Side-chain recognition between a minibinder and a thioesterase domain

The target is a thioesterase domain-containing protein from Pseudomonadota, possibly represented here by a single domain.

Target sequence: MVNAHFRHAIRIYWEDTDAGGIVFYGNYLKFMERARTEWLSSLGFEQEGMRHSGEGMFVVADTQMRFIKPARLDDRLTVTVSVINVGRSSVSFAQDVWRGATLLTQGQVRIGWVQSQPGQEDLKPGRIPARILSVLPTPIPTSGA

Its site comprises a loop around G20, I22 and F24, a helix bearing Y25, a strand from T63 to F67, and a further loop from I68 to R72. The binder, a 75-residue minibinder, meets it with its second and third helices.

Starting binder sequence: SSPIERLLEAIIALVQSGKLSKAEKREALDELFAAAMQEFFNLELIKRPSGAERREYANAMRLYKEGLALYKANQ

In silico complex, binder last:
Amino acid sequence: MVNAHFRHAIRIYWEDTDAGGIVFYGNYLKFMERARTEWLSSLGFEQEGMRHSGEGMFVVADTQMRFIKPARLDDRLTVTVSVINVGRSSVSFAQDVWRGATLLTQGQVRIGWVQSQPGQEDLKPGRIPARILSVLPTPIPTSGA
Amino acid sequence: SSPIERLLEAIIALVQSGKLSKAEKREALDELFAAAMQEFFNLELIKRPSGAERREYANAMRLYKEGLALYKANQ
């Protein structure tokens, strides 16, 4: 496993698999989202707490995935979270899924900050609160290409 | 047929050939699953897929399901 800002352990259960015990690709997105949630929590930011403050929330803006080898029933996986870019309104991550030393899936995920408007349910892009930006780690440089 | 469809078909044919051990069948099917998942993910990003792209998706899904059946039979 490479250096990463955060690691989250996942055990694969039958509910995560298609018939025959192969993890379906959509579940990797759920695993990555859980890892980001745990990472934010480790920095002091709970989902309900951010909503309660009235500041807003993060939503997924873009996802890129590379599937290399499948995860299977009873696998124990490590999902990484590494910040690779920080903007005023978005944060980008590299998220890899490992089974021991075997890389299974690579992801790049960009999340954007959105805010509700008074009297409306529509969410509008906004700037990430300074108190969140101030605790984000220094982005890890990505390899060229 | 697309290069991905040809790859998936070739894997299915190899697994069904009777020439592979149980472990070799598992490895071949792992390759099939990873390739098919990549195809599903890539094609589902297209908001207005062409008729050809819709056929590619349907073919990949059919071959993925055939792979699942072969994987279960290999247990």

All structures and effects described here come from computation, not from experiment. Each round makes one or more swaps in the running best, the most favorable binder so far.

The first round makes F41A, and modeling suggests that the binder loses affinity. From the second helix, F41 lies against the target's Y25, T63, Q64, M65 and F67. Alanine reaches only Y25, so the loss probably reflects the uncovered strand.

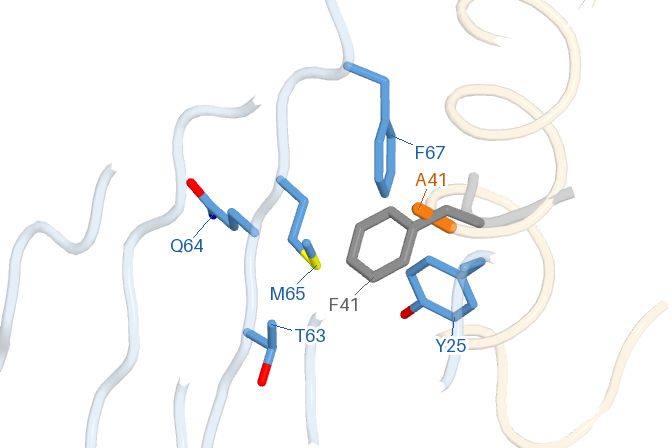
F41A beside target Y25 and T63 to F67, with the old side chain gray, the new one orange and target residues blue. Here and below, any dashes link polar atoms that lie close in one sampled model; a bond that most other predictions lack is treated as absent in the text.

Predicted affinity for the D30S variant goes down. This second-helix aspartate rests on the target's P70 and forms a salt bridge with its R72. Serine keeps the proline contact but has no charge to offer the arginine, a likely cause of the decline.

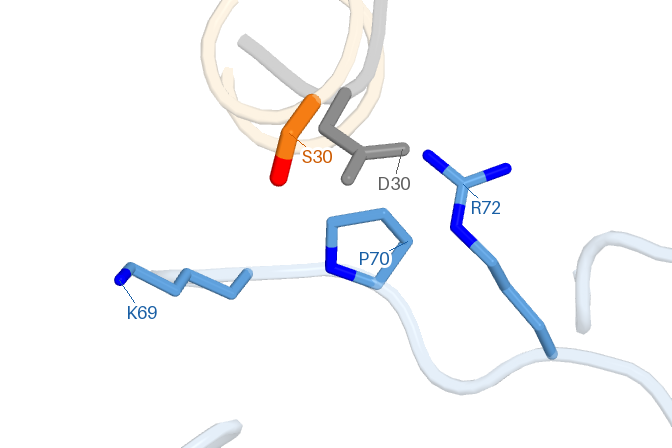
D30S with target K69, P70 and R72.

Once A34V is in the sequence, affinity is expected to be higher. In the second helix, alanine touches only the target's I68, whereas valine also reaches F67, K69 and P70. Its two extra methyl groups appear to fill spare room along this loop. The swap joins the running best.

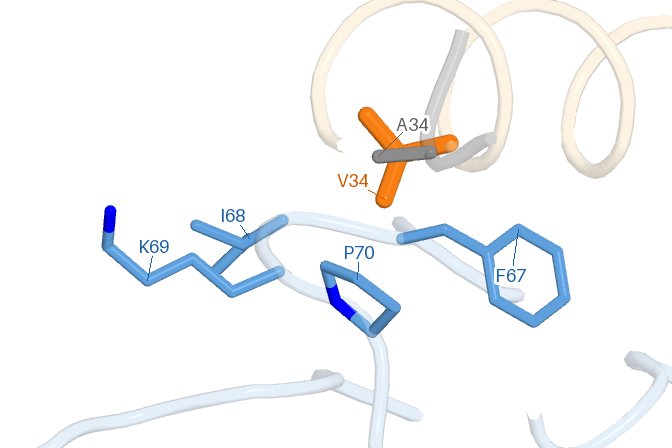
A34V with target F67, I68, K69 and P70.

If F41M is made, predicted binding is poorer. Methionine retains most of the phenylalanine's neighbors but loses the target's Q64. A flexible chain, although hydrophobic, presumably covers the strand less well than a flat ring.

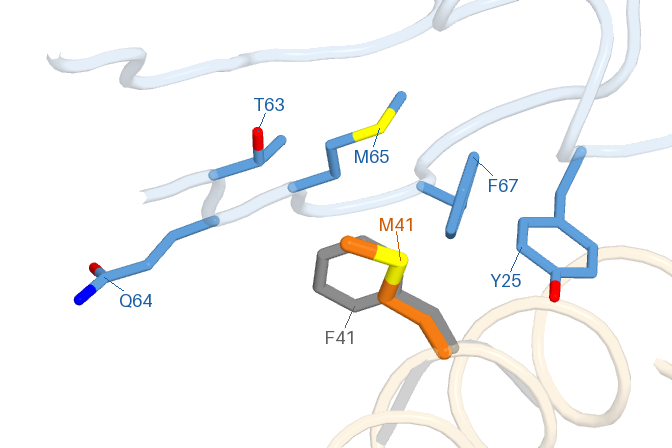
F41M with target Y25, T63, Q64, M65 and F67.

Relative to the running best, Y71E seems to disfavor complex formation strongly in the model. This third-helix tyrosine lies on the target's G20 and I22 and hydrogen-bonds to its R72. Glutamate might in principle pair with the arginine, but no reliable binding arrangement emerges. Exchanging a ring for a charge beside I22 may be too costly.

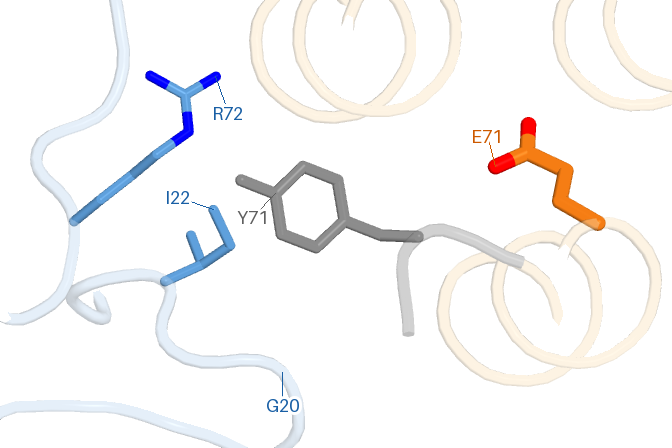
Y71E, laid onto the earlier design's pose, with target G20, I22 and R72.

For variant R26K, computed affinity is lower than that of the running best. The second-helix arginine leans on the target's R72 despite their shared positive charge. Lysine keeps the like charge nearby but gives up the packing, which may have offset the repulsion.

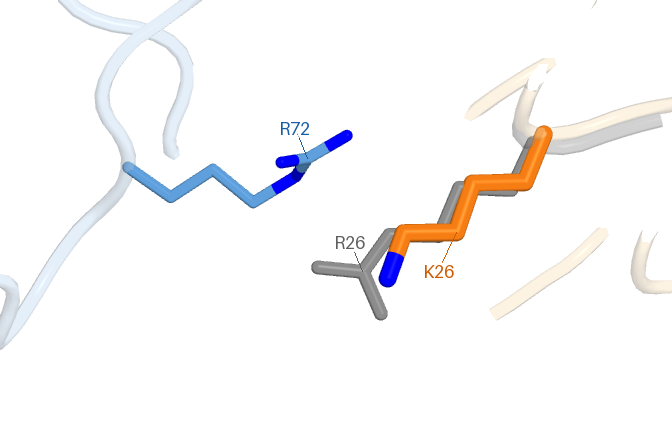
R26K with target R72.

The next round combines F33Y and E44L in the second helix, and modeling suggests a large loss of affinity. Y33 stays on the target's I22 and adds a hydrogen bond to the V23 backbone. L44 replaces a hydrogen bond to the target's Y25 with nonpolar contact. These changes do not explain so large a drop, and neither swap can be blamed individually.

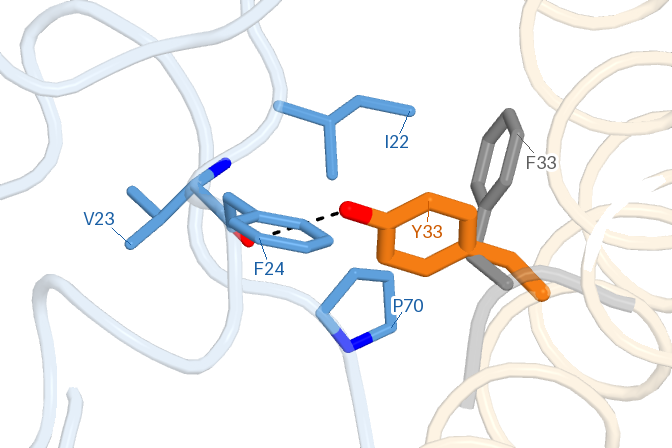
F33Y with target I22, V23, F24 and P70.

Predicted affinity for the D30G variant goes down. Glycine loses the salt bridge to the target's R72 and only grazes P70. As with serine, the missing charge is a plausible cause, and glycine also tends to destabilize helices.

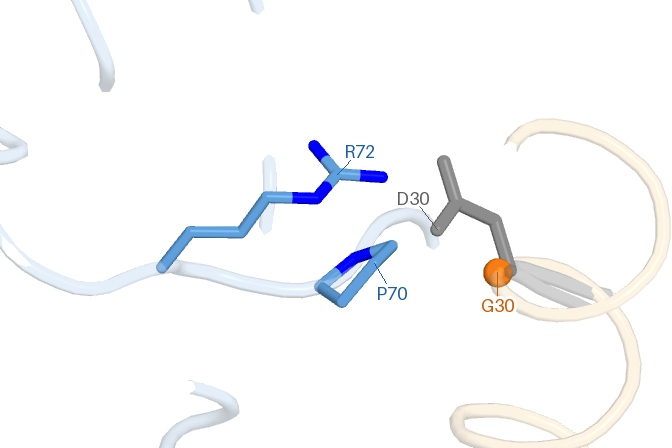
D30G with target P70 and R72.

With Y71F in the sequence, affinity is expected to be essentially unchanged. The ring gives up the hydrogen bond to the target's R72 and its contacts with G20 and I22, and lies against R72 instead. The hydroxyl therefore looks dispensable while a ring remains. The running best keeps tyrosine.

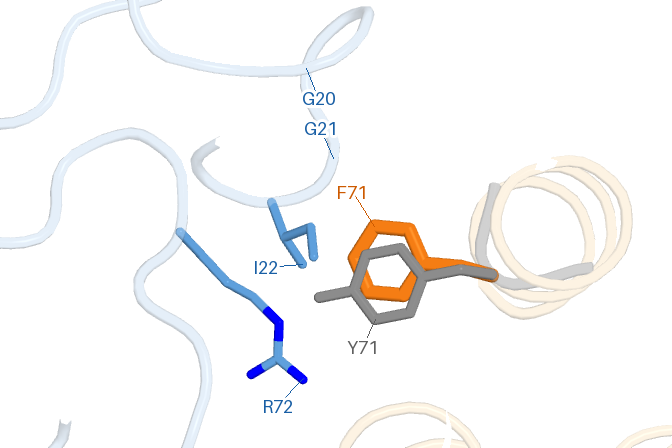
Y71F with target G20, G21, I22 and R72.

If L68K is made in the third helix, binding is likely to be poorer, according to the model. Leucine touches the target's D18 and I22. Lysine gains a salt bridge to D18 but leaves I22, and the binder's Y64 loses contact with the target's F24. An exposed ion pair apparently does not repay the lost hydrophobic packing.

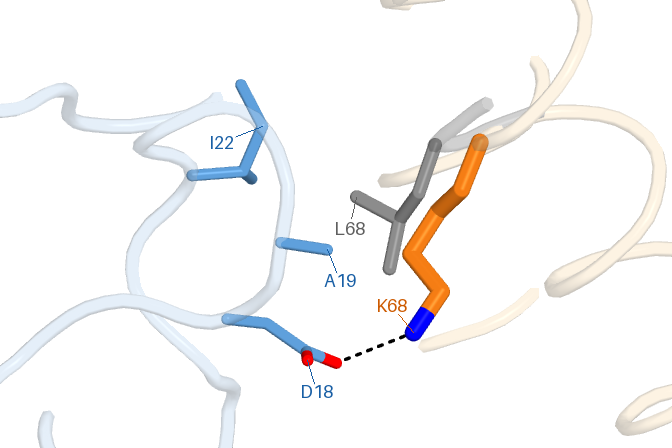
L68K with target D18, A19 and I22.

Relative to the running best, F40L is predicted to favor complex formation. At this second-helix position, both side chains contact the target's F24 and Y25, but with leucine present the binder's M37 also reaches F24. The smaller residue may let its neighbor settle closer. The swap is carried forward.

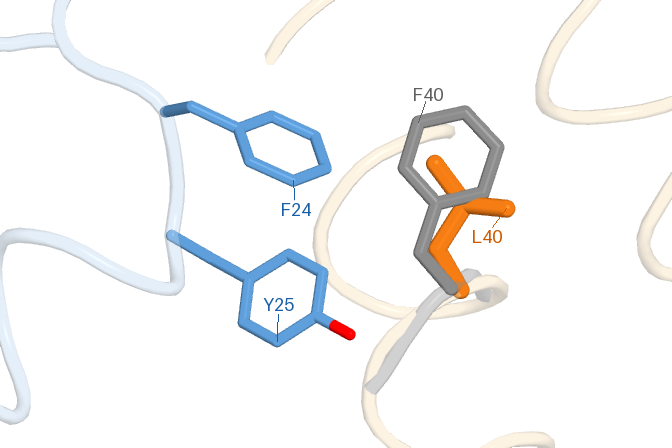
F40L with target F24 and Y25.

The variant carrying F41E and Y71F has much lower computed affinity than the running best. No credible complex is obtained, so the new contacts are unknown. Because Y71F alone was tolerated earlier, suspicion falls on the glutamate, which puts a charge where a ring covered the target's Y25, M65 and F67.

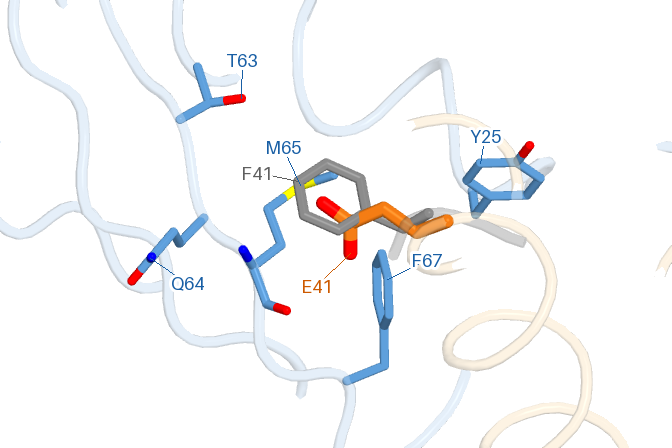
F41E with target Y25, T63, Q64, M65 and F67.

With D30F and F33I together, modeling suggests that the binder loses affinity. F30 spreads over the target's I22, P70 and R72 but cannot form the salt bridge, while I33 scarcely reaches I22. The binder's M37 and M61 also lose the target's F24. Any of these losses could outweigh the new ring's contacts.

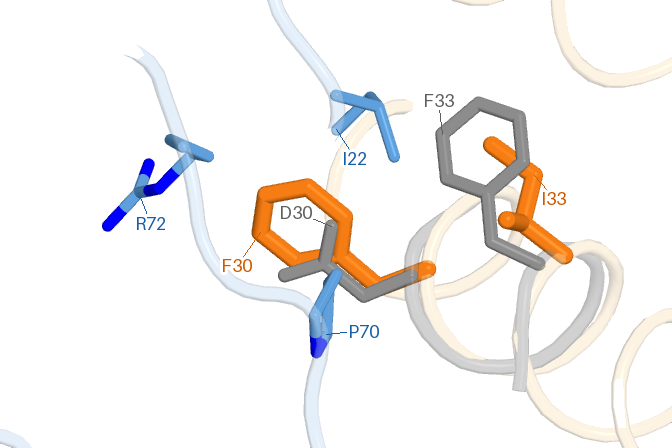
D30F and F33I with target I22, P70 and R72.

Predicted affinity for the R26I variant stays about the same. Isoleucine makes little contact with the target's R72, but it also removes the like charge. The two effects may cancel, which would explain why lysine, retaining only the repulsion, fares worse. The running best keeps arginine.

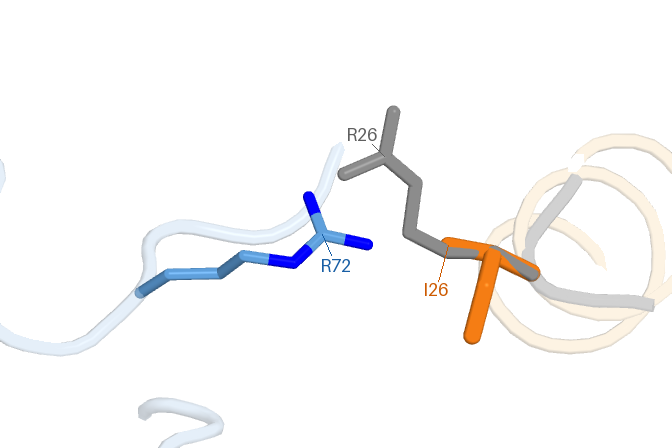
R26I with target R72.

Once A28L is in the second helix, affinity is expected to be lower. Neither residue makes a steady contact with the target, so the interface offers no explanation. An effect on the binder's own packing is possible.

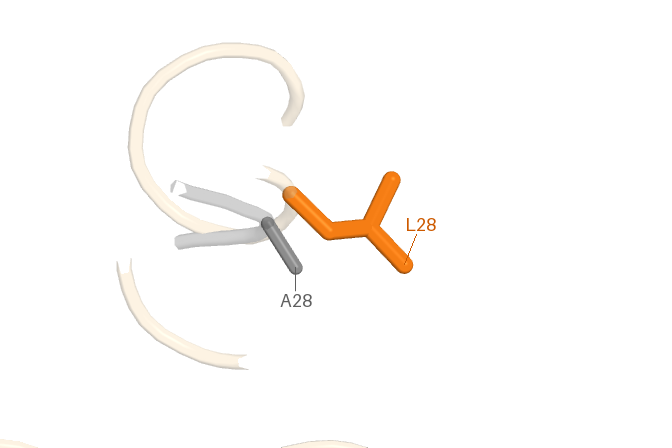
A28L, with no target residue close enough to be drawn.

If L40N and Y71W are made, predicted binding is poorer. Asparagine largely withdraws from the target's F24 and Y25. Tryptophan keeps G20 but loses I22 and the hydrogen bond to R72. Both swaps give up contact, and their effects cannot be separated.

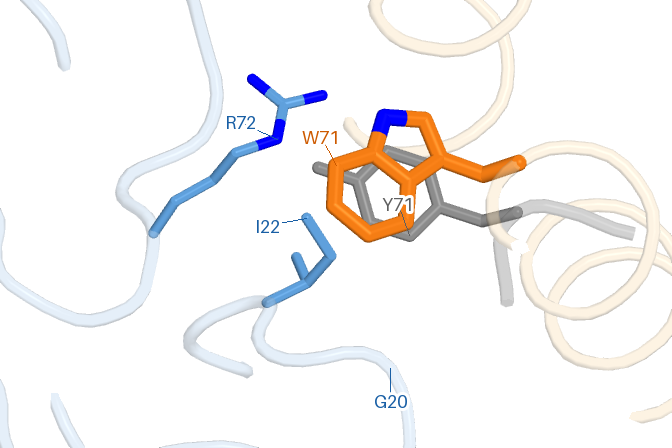
Y71W with target G20, I22 and R72.

Relative to the running best, M37N with E44H seems to favor complex formation in the model. In the second helix, M37 lies against the target's F24, Y25 and F67. Asparagine leaves F24 but keeps the other two and hydrogen-bonds to the backbone of V23 and Y25. Histidine rests on Y25, which the glutamate by now hardly touches.

In the third helix, Y57 gains a hydrogen bond to the target's Y25, Y64 loses one to D18, and contact with G20 passes from Y71 to L68. Satisfying backbone polar groups is a plausible benefit, but the gain belongs to the pair, and both swaps are kept.

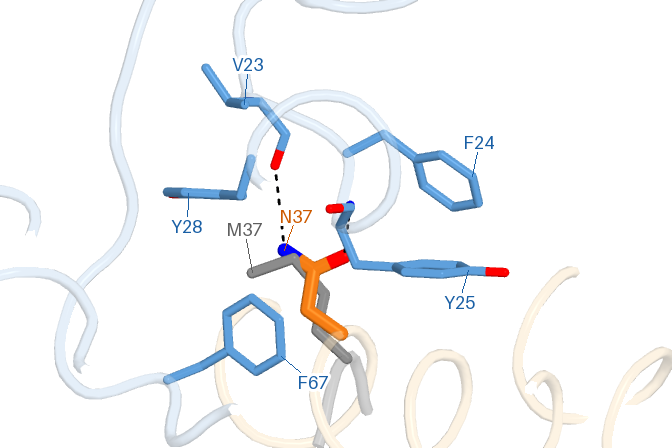
M37N with target V23, F24, Y25, Y28 and F67.

For the variant with R26K and L40Q, computed affinity is far below that of the running best. Lysine again loses packing on the target's R72 while keeping the like charge. Glutamine still contacts F24 and Y25, but sets a polar amide against their rings, which may compound the cost seen with R26K alone.

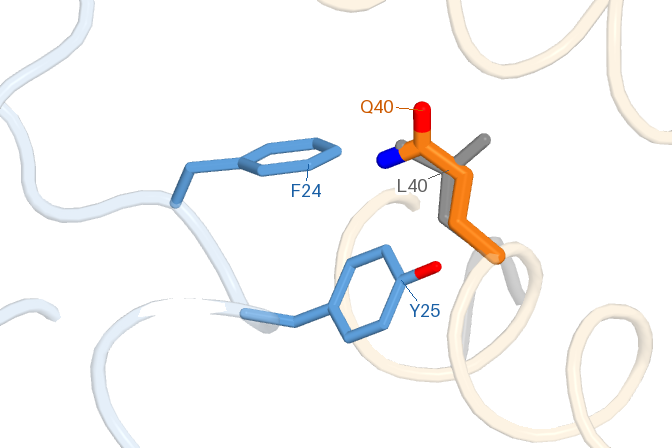
L40Q with target F24 and Y25.

Upon L40P and L68I, modeling suggests that the binder loses much of its affinity. The leucines cover the target's F24 and Y25, and G20 and I22, respectively, but the variant has no dependable placement on the target. Proline within a helix is the more obvious suspect, although isoleucine's branching close to the backbone may contribute.

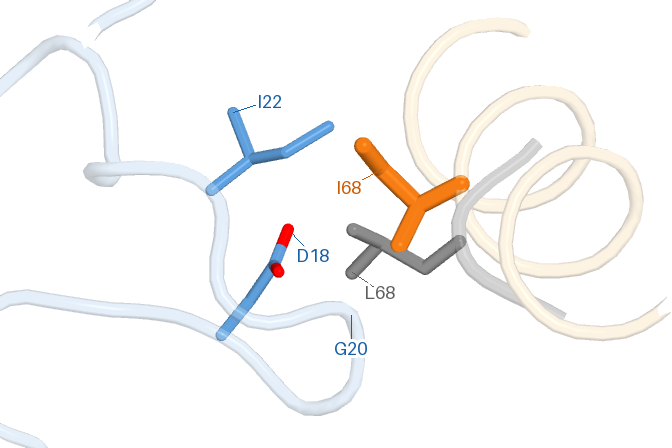
L68I with target D18, G20 and I22.

The overall best design carries A34V, M37N, F40L and E44H. Its interface is modeled with confidence, and it is predicted to bind far better than the starting design.

Final binder sequence: SSPIERLLEAIIALVQSGKLSKAEKREALDELFVAANQELFNLHLIKRPSGAERREYANAMRLYKEGLALYKANQ

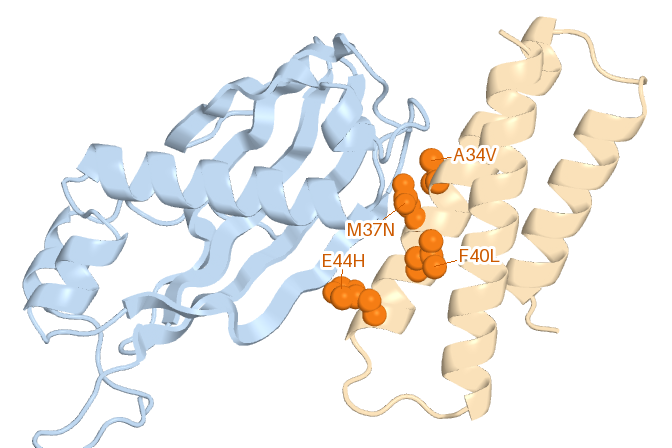
The final complex, with the target pale blue, the binder pale orange and side chains that differ from the start as orange spheres.

The predictions favor a largely hydrophobic interface, carried by the binder's second helix and supported by its third. Phenylalanine at binder position 41 spans the target's Y25 and strand, valine at 34 fits against F67 to P70, and leucine at 40 suits F24 and Y25. Around the target's I22, the favored choices are leucine at 68, tyrosine or phenylalanine at 71, and phenylalanine at 33, though the last is never varied alone.

Among polar residues, the predictions favor the backbone-bonding N37 together with H44. The binder's Q38, never varied, also hydrogen-bonds to backbone, at the target's M65 and F67. Aspartate is preferred at 30, although its salt bridge is absent from the final model, and position 26 accepts arginine or isoleucine.

The modeling argues against smaller or more flexible residues at 41, lysine at 26 or 68, glutamate at 71 and leucine at 28. On the evidence of paired swaps only, it also disfavors a charge at 41, polar residues or proline at 40, and Y33 combined with L44. A new salt bridge or hydrogen bond is not in itself enough to raise predicted affinity for this target.